Engineer: The target is the VRR-NUC domain: MLEKYEKDFDENEFMLSFMERKQISTKKQALAELRKLIKKEGYYQTKIKEALKKRYPDAFVAKISQGAYSQAGIPDVMFIKDGHYFGFEVKRPVVGIRSKLQEETARMIQAAGGTAAFVCWPEEAIREVEEYEKSQR

The starting nanobody, numbered sequentially along its chain, is: EVQLVESGGGLVQPGGSLTLSCAASGFTFSIHTMAWYRQAPGKKRELVAAIAFGGGTYYMDSVKGRFTISRDNAKNSVYLQMNSLRAEDTAVYYCARRQIPFVLTASWGQGTLVTVSS

Predicted structure:
């Protein structure tokens, strides 16, 4: 469920169609069921990392593991191309939640001259890179 | 023949209210999910609210708490009460019959214009 990017994905239509098919009467209950069916965050992280590495073989791509000494809120995927840092915070589609700490960290990265974005799919991450490169032309 | 006729649109100031109505005919109204959609110029059509035949409701986040969808199965009618209107609510509003379970195919009315402006 929601394993592939859809160009014109409409979350409200998806939610209503899901509720209709499953005969669920509230959005709260629908979200609870979707949390069981939608892949975990690691699935999307892996897909994003693999796609970035395939598309940009000369760039640096790494997943960030947080330990006891790590700064909280650092984006899950580090991507560096032509000296520019991109931090991609990976979220599960529809059910993913942005924490205030993650949003503040994204602002700090942007203020420092980097790119920070919340993404679910490889196509969104690639679009961020393409939009940055377009702005440098 | 399926017919959906919207009414109740108009010009209203920010913070104002309007009630949209939809008269339906040509199908068994009481067993269908009915919905309101809207489309602003240059924007994609979006689902605003829906009401199932059993009374369950769905709202997009930006209208929740401000808009209320209701239905009257005896009159084959759907209503959208819109309160605390904002400029971004300006759009043509469409009544739609949703088709369940496997095909998202909607029958549409001709729409009613809502303009929120000072």
């Amino acid at each position: 469920m929601l394993e592939k990017y859809e160009k014109d994905f409409d979350e409200n239509e998806f939610m209503l169609s899901f509720m209709e098919r499953k005969q669920i009467s509230t959005k709260k209950q629908a979200l609870a069921e979707l949390r069981k069916l939608i892949k975990k965050e690691g699935y999307y992280q892996t897909k994003i990392k693999e796609a970035l590495k395939k598309r940009y073989p000369d760039a640096f791509v790494a997943k960030i593991s947080q330990g006891a000494y790590s700064q909280a809120g650092i984006p899950d995927v580090m991507f560096i191309k032509d000296g520019h840092y991109f931090g991609f915070e990976v979220k599960r589609p529809v059910v993913g939640i942005r924490s205030k700490l993650q949003e503040e960290t994204a602002r700090m990265i942007q203020a420092a001259g980097g790119t920070a974005a919340f993404v679910c799919w490889p196509e969104e991450a690639i679009r961020e890179v393409e939009e940055y490169e377009k702005s440098q032309r | 023949e399926v017919q959906l006729v919207e009414s109740g649109g108009g010009l209203v100031q920010p913070g104002g209210s309007l009630t949209l109505s939809c008269a339906a005919s040509g199908f068994t109204f009481s067993i269908h999910t009915m919905a309101w959609y809207r489309q602003a110029p240059g924007k994609k059509r979006e689902l605003v609210a829906a009401i199932a035949f059993g009374g369950g409701t769905y709202y997009m986040d930006s209208v929740k708490g401000r808009f209320t969808i209701s239905r009257d199965n005896a009159k084959n009618s759907v209503y959208l009460q819109m309160n605390s209107l904002r400029a971004e609510d300006t759009a043509v509003y469409y009544c739609a019959r949703r088709q369940i379970p496997f095909v998202l195919t909607a029958s549409w009315g001709q729409g009613t214009l809502v303009t929120v402006s000072s």

Analyst: Every structure, gain, loss and tie here is computed rather than measured.

Engineer: What does Y58R, in the binder's CDR2, do?

Analyst: It gives a poorer predicted binder. Y58 hydrogen-bonds to target N12 and lies against N12, M15 and M19 on a helix. With arginine, no reliable binding arrangement emerges. A flexible, charged side chain probably suits those greasy methionines less than a ring does.

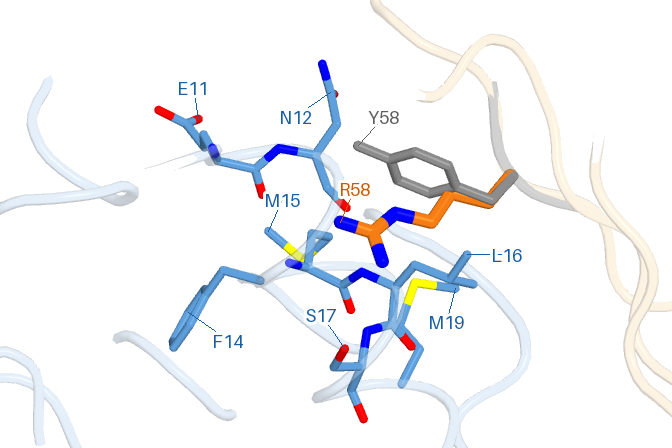
Y58R overlaid on the earlier pose near target N12, M15 and M19, with the old side chain gray, the new one orange and target residues blue. Dashes in these pictures mark polar contacts in a single prediction; only those that persist from model to model count as bonds in the text.

Engineer: And F102P, in CDR3?

Analyst: That variant comes out ahead in the prediction and becomes the template, the design that further mutations build on. Neither phenylalanine nor proline keeps a contact with the target, so the contacts don't explain the gain.

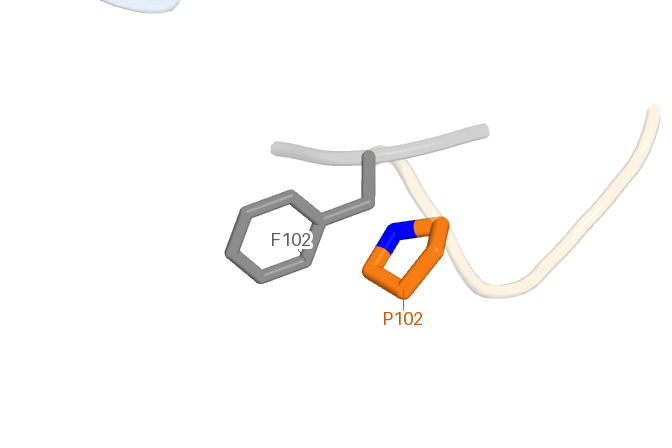
F102P, with no target residue near enough to draw.

Engineer: What about F53P, in CDR2?

Analyst: It is predicted to bind better, and P53 joins P102 in the template. Again, neither residue touches the target consistently. Proline restricts the backbone and might favor a useful loop shape, but that is conjecture.

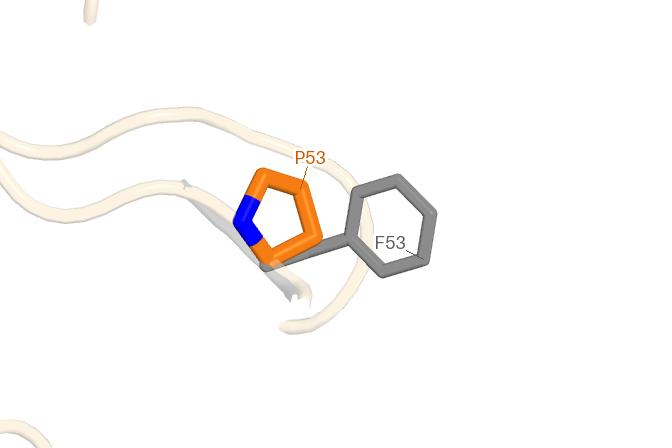
F53P, with no target residue within drawing range.

Engineer: How does R98Y, in CDR3, fare?

Analyst: It falls far behind in the prediction. R98 forms salt bridges with target E13 and E20, hydrogen-bonds to S17 and rests against L16. Tyrosine has no positive charge to offer those glutamates, which may be why the variant cannot be placed on the target with confidence.

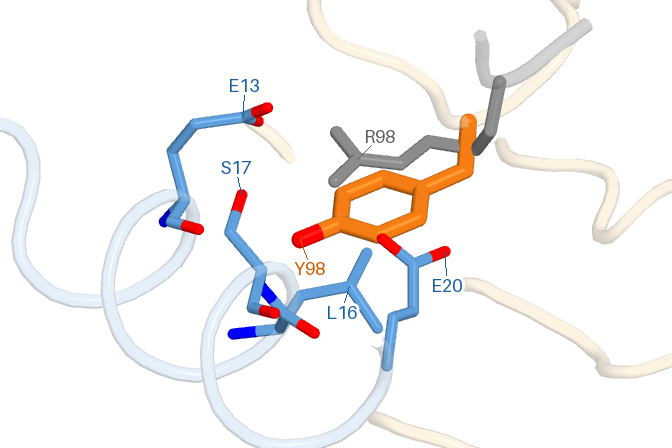
R98Y overlaid on the earlier pose, with target E13, L16, S17 and E20.

Engineer: What happens with Y58T?

Analyst: The variant is a much poorer predicted binder. In this template, Y58 hydrogen-bonds to target N12 and also touches M15, L16, M19 and K27. With threonine, the binding geometry is uncertain. Threonine keeps a hydroxyl, but is probably too short to cover that surface.

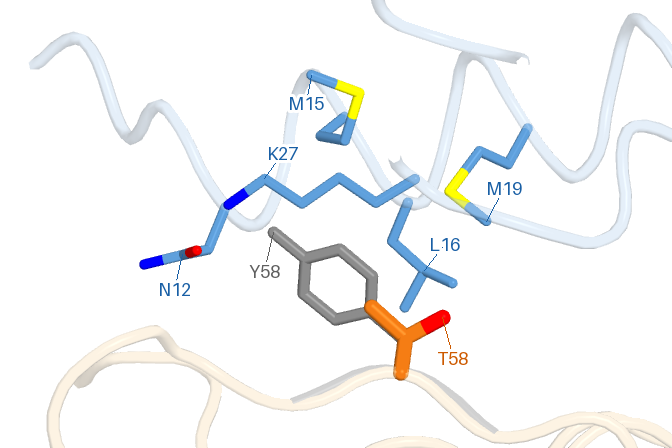
Y58T overlaid on the earlier pose, with target N12, M15, L16, M19 and K27.

Engineer: And I31A, in CDR1?

Analyst: Predicted binding is about the same, so the template keeps I31. Neither residue has a lasting contact with the target, which fits a side chain that can be trimmed at little cost.

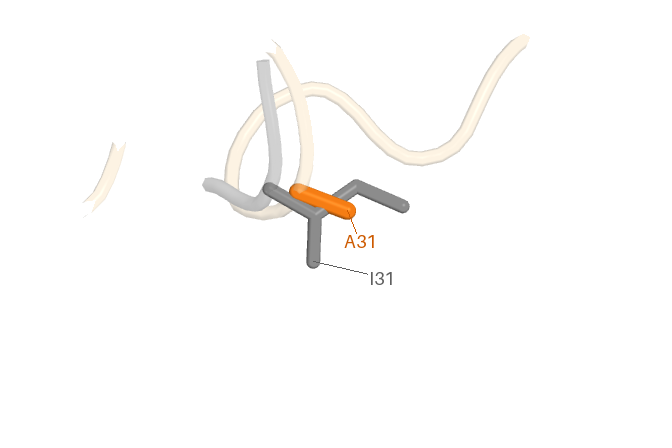
I31A, with no target residue close enough to show.

Engineer: What does I100V do in CDR3?

Analyst: It comes out roughly level in the prediction and isn't carried forward. I100 touches target E20 in the starting design, but has no stable contact in the current template, and neither does valine.

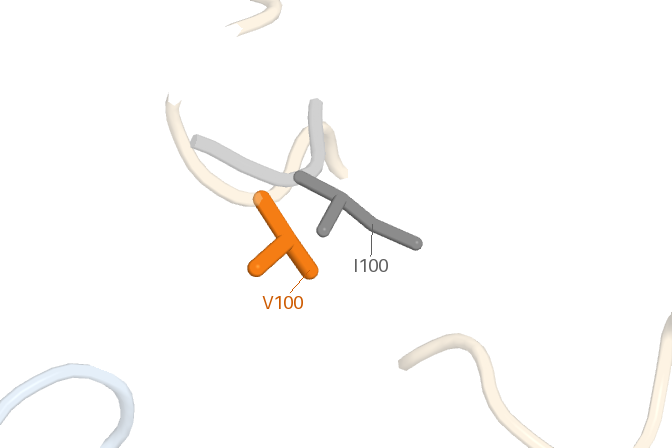
I100V, with no target residue near enough to appear.

Engineer: How about A52L, in CDR2?

Analyst: It is a far better predicted binder and becomes the template. Alanine makes no steady contact, whereas leucine reaches target M19 and E20. Binder T33 also settles against E20. The longer hydrophobic side chain plausibly fills a gap beside the methionine and the nonpolar stem of the glutamate.

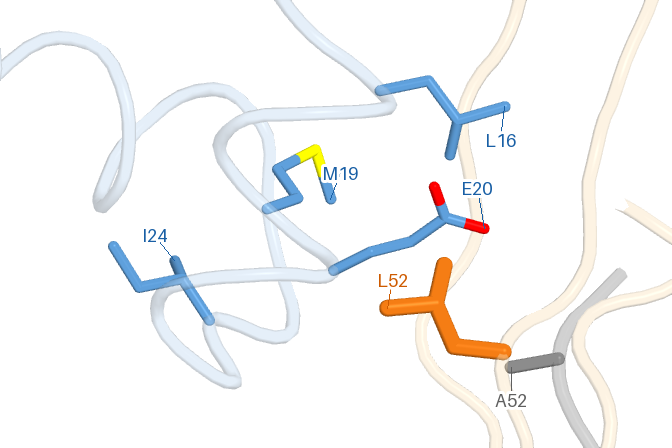
A52L, with target L16, M19, E20 and I24.

Engineer: And A50W, also in CDR2?

Analyst: That variant is predicted to bind far worse. The methyl group of A50 sits against target L16, and with tryptophan the model finds no convincing complex. The likely cause is too little room for a bulky ring.

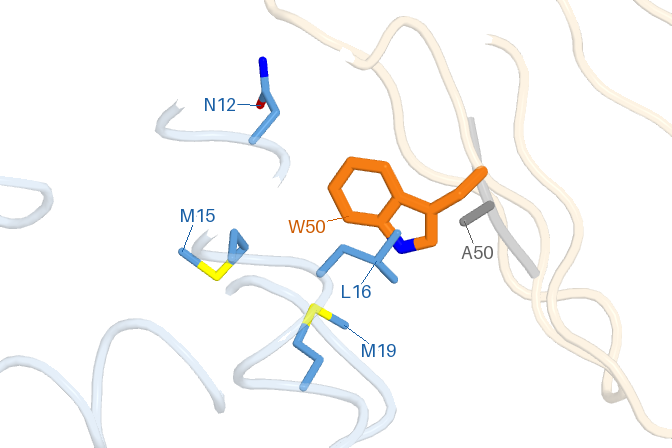
A50W, with target N12, M15, L16 and M19.

Engineer: What comes of T33N, in CDR1?

Analyst: It comes out behind in the prediction. Like threonine, asparagine hydrogen-bonds to target E20 and rests against it, but binder L52 loses its contacts with M19 and E20. Threonine's branched shape may support that nearby packing, so preserving a residue's own contacts isn't always enough.

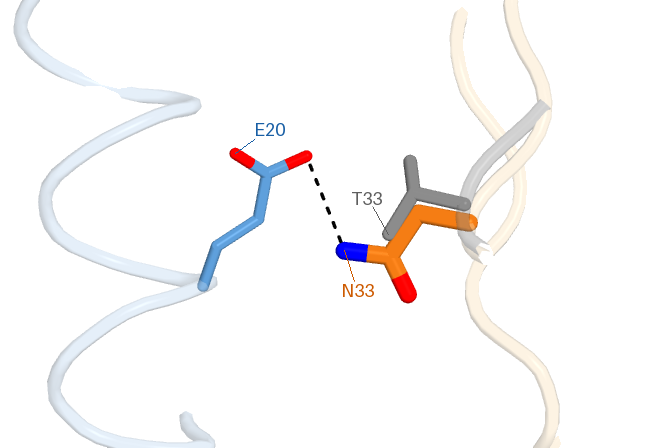
T33N, with target E20.

Engineer: How does R98N compare with the template?

Analyst: It is a far poorer predicted binder. Asparagine only grazes target E13, L16 and E20, and the salt bridges and the hydrogen bond to S17 disappear. Binder T57 gains a backbone hydrogen bond with target S25, which apparently cannot make up for arginine's charge and reach.

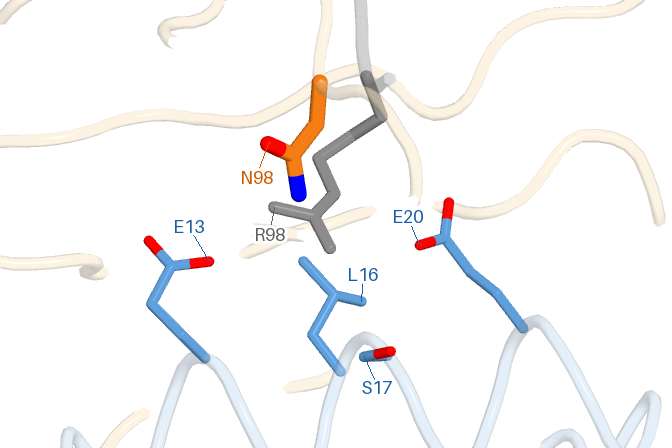
R98N, with target E13, L16, S17 and E20.

Engineer: And Y58F?

Analyst: The prediction is essentially unchanged, and the template keeps Y58. Phenylalanine gives up the hydrogen bond to target N12 and the contact with K27, but still lies against N12, M15 and M19. The backbone bond between binder T57 and target S25 appears here too. This suggests that the ring matters more than its hydroxyl, though the new bond could offset a small loss.

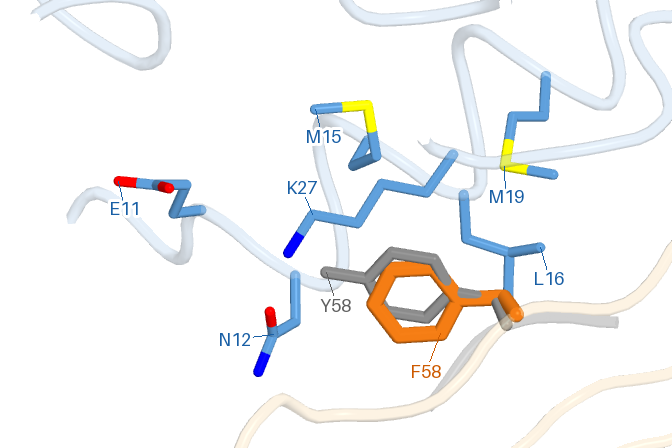
Y58F, with target N12, M15, M19 and K27 among the residues drawn.

Engineer: What about R98A?

Analyst: The prediction puts it far behind. Alanine keeps none of arginine's contacts with target E13, L16, S17 and E20. Binder I100 now touches S17 and E20, and T57 bonds to the target backbone at S25, while binder T33 loses its packing against E20 and L52 against M19. The rearranged contacts seem a poor substitute for a positive charge between the glutamates.

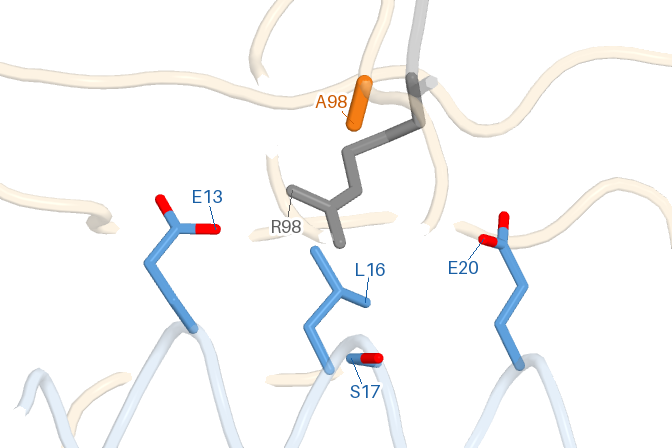
R98A, with target E13, L16, S17 and E20.

Engineer: What does G56T, in CDR2, do?

Analyst: It is predicted to bind worse. Glycine only brushes target S25, in a loop, and threonine makes fuller contact there. However, binder L52 loses target M19, and binder Y58 loses target K27. The added side chain may shift CDR2, trading useful packing for a less valuable contact.

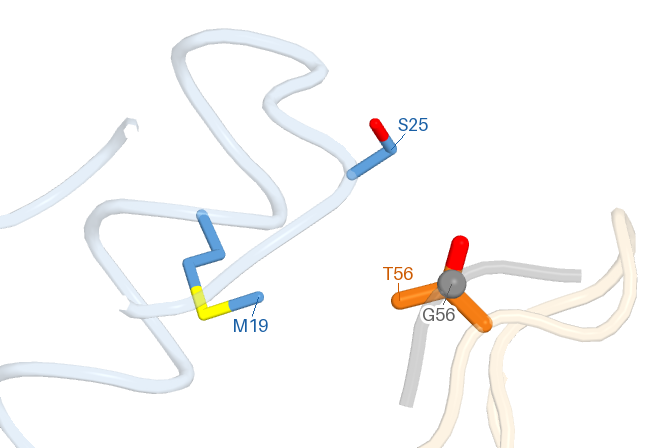
G56T, with target M19 and S25.

Engineer: How does Y58H turn out?

Analyst: It is a poorer predicted binder. Histidine keeps a hydrogen bond to target N12, adds another to its backbone, and touches M15 and L16, but it lacks tyrosine's contacts with M19 and K27. Taken with the arginine, threonine and phenylalanine variants, this suggests that a large, mostly nonpolar ring matters more here than hydrogen bonding.

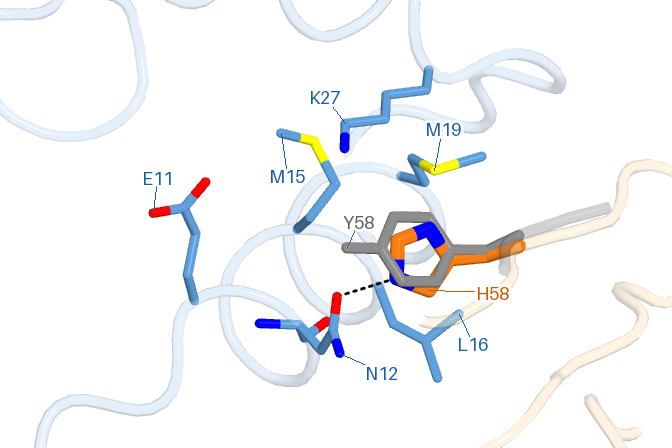
Y58H, with target N12, M15, L16, M19 and K27 among the residues drawn.

Engineer: And the mutation A50V?

Analyst: It comes out far behind in the prediction. Where alanine fits against target L16, valine leaves the binder without a dependable placement. Valine is hydrophobic and only modestly larger, so the space appears very tight.

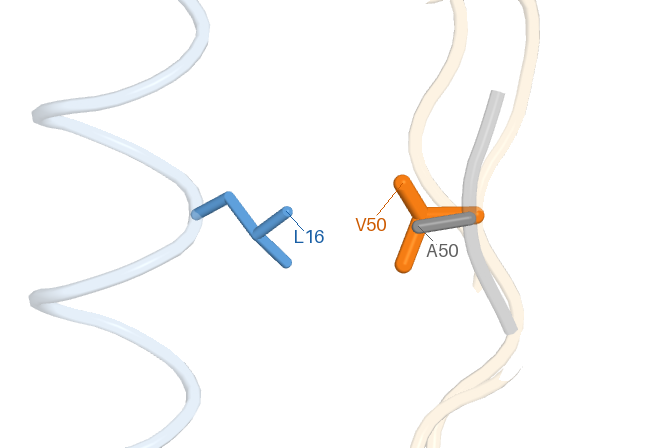
A50V, with target L16.

Engineer: What happens with A50K?

Analyst: It is predicted to bind much worse, and no well-defined complex emerges. Lysine puts length and charge where a methyl group meets target L16. Since tryptophan and valine also lose, crowding is the simplest shared explanation, perhaps compounded here by burying a charge.

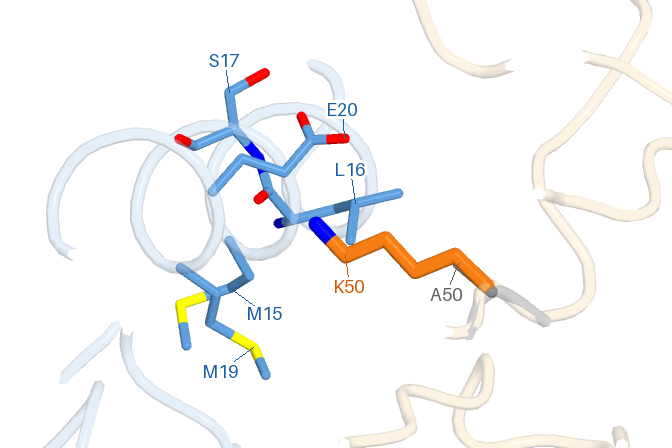
A50K overlaid on the earlier pose, with target M15, L16, S17, M19 and E20.

Engineer: What about T57W, in CDR2?

Analyst: It roughly ties with the template in the prediction, so T57 stays. Threonine skims target M19 and S25, while tryptophan lies against T26 and its backbone hydrogen-bonds to that of S25. That bond needs no particular side chain, and the added contacts bring no evident predicted benefit.

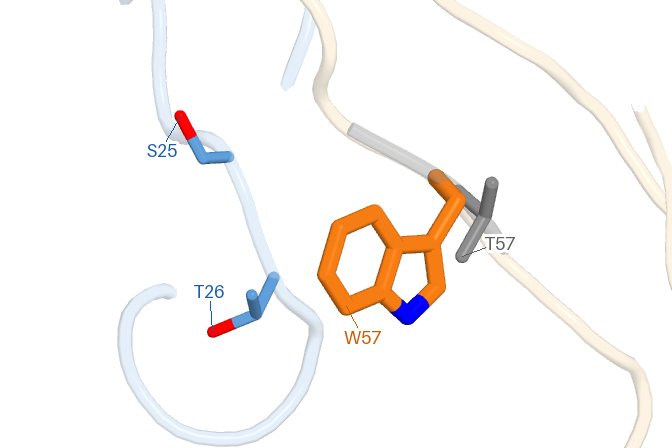
T57W, with target S25 and T26.

Engineer: Which design is best overall?

Analyst: The template carrying F102P, F53P and A52L. It is a far better predicted binder than the start, with a confidently modelled interface. Its sequence is: EVQLVESGGGLVQPGGSLTLSCAASGFTFSIHTMAWYRQAPGKKRELVAAILPGGGTYYMDSVKGRFTISRDNAKNSVYLQMNSLRAEDTAVYYCARRQIPPVLTASWGQGTLVTVSS

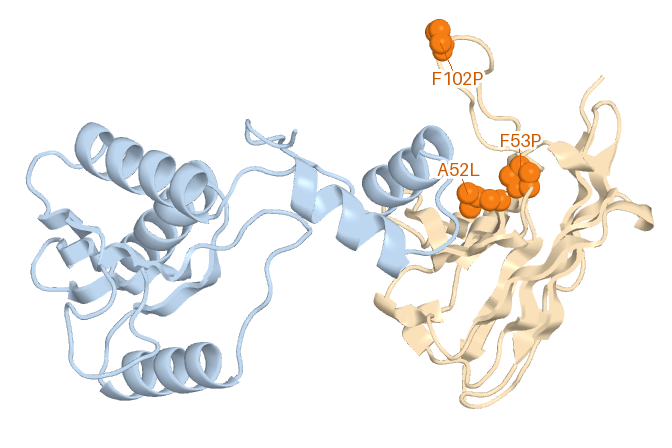
The whole final complex, with the target pale blue, the binder pale orange and the side chains of L52, P53 and P102 as orange spheres.

Engineer: What does this target want from a binder?

Analyst: The predictions favor matching both the acidic and the hydrophobic parts of its helix. At binder position 98, they favor arginine, long and positive enough to pair with target E13 and E20. At 58, they favor tyrosine or phenylalanine over target M15 and M19. Leucine at 52 reaches target M19 and E20, small alanine at 50 accommodates L16, and threonine at 33 hydrogen-bonds to E20.

The binder's framework adds modelled contacts that no variant tests: Y37 with target E13, L47 with N12 and L16, and salt bridges from K44 to target D8 and from D61 to target K27. Prolines at binder positions 53 and 102 are favored for reasons the contacts don't reveal.

The predictions argue against replacing R98 with a neutral residue, enlarging A50, or putting a small, strongly polar or charged side chain at 58. They also disfavor mutations such as T33N and G56T, which keep or add a local contact while L52 loses its hold on target M19.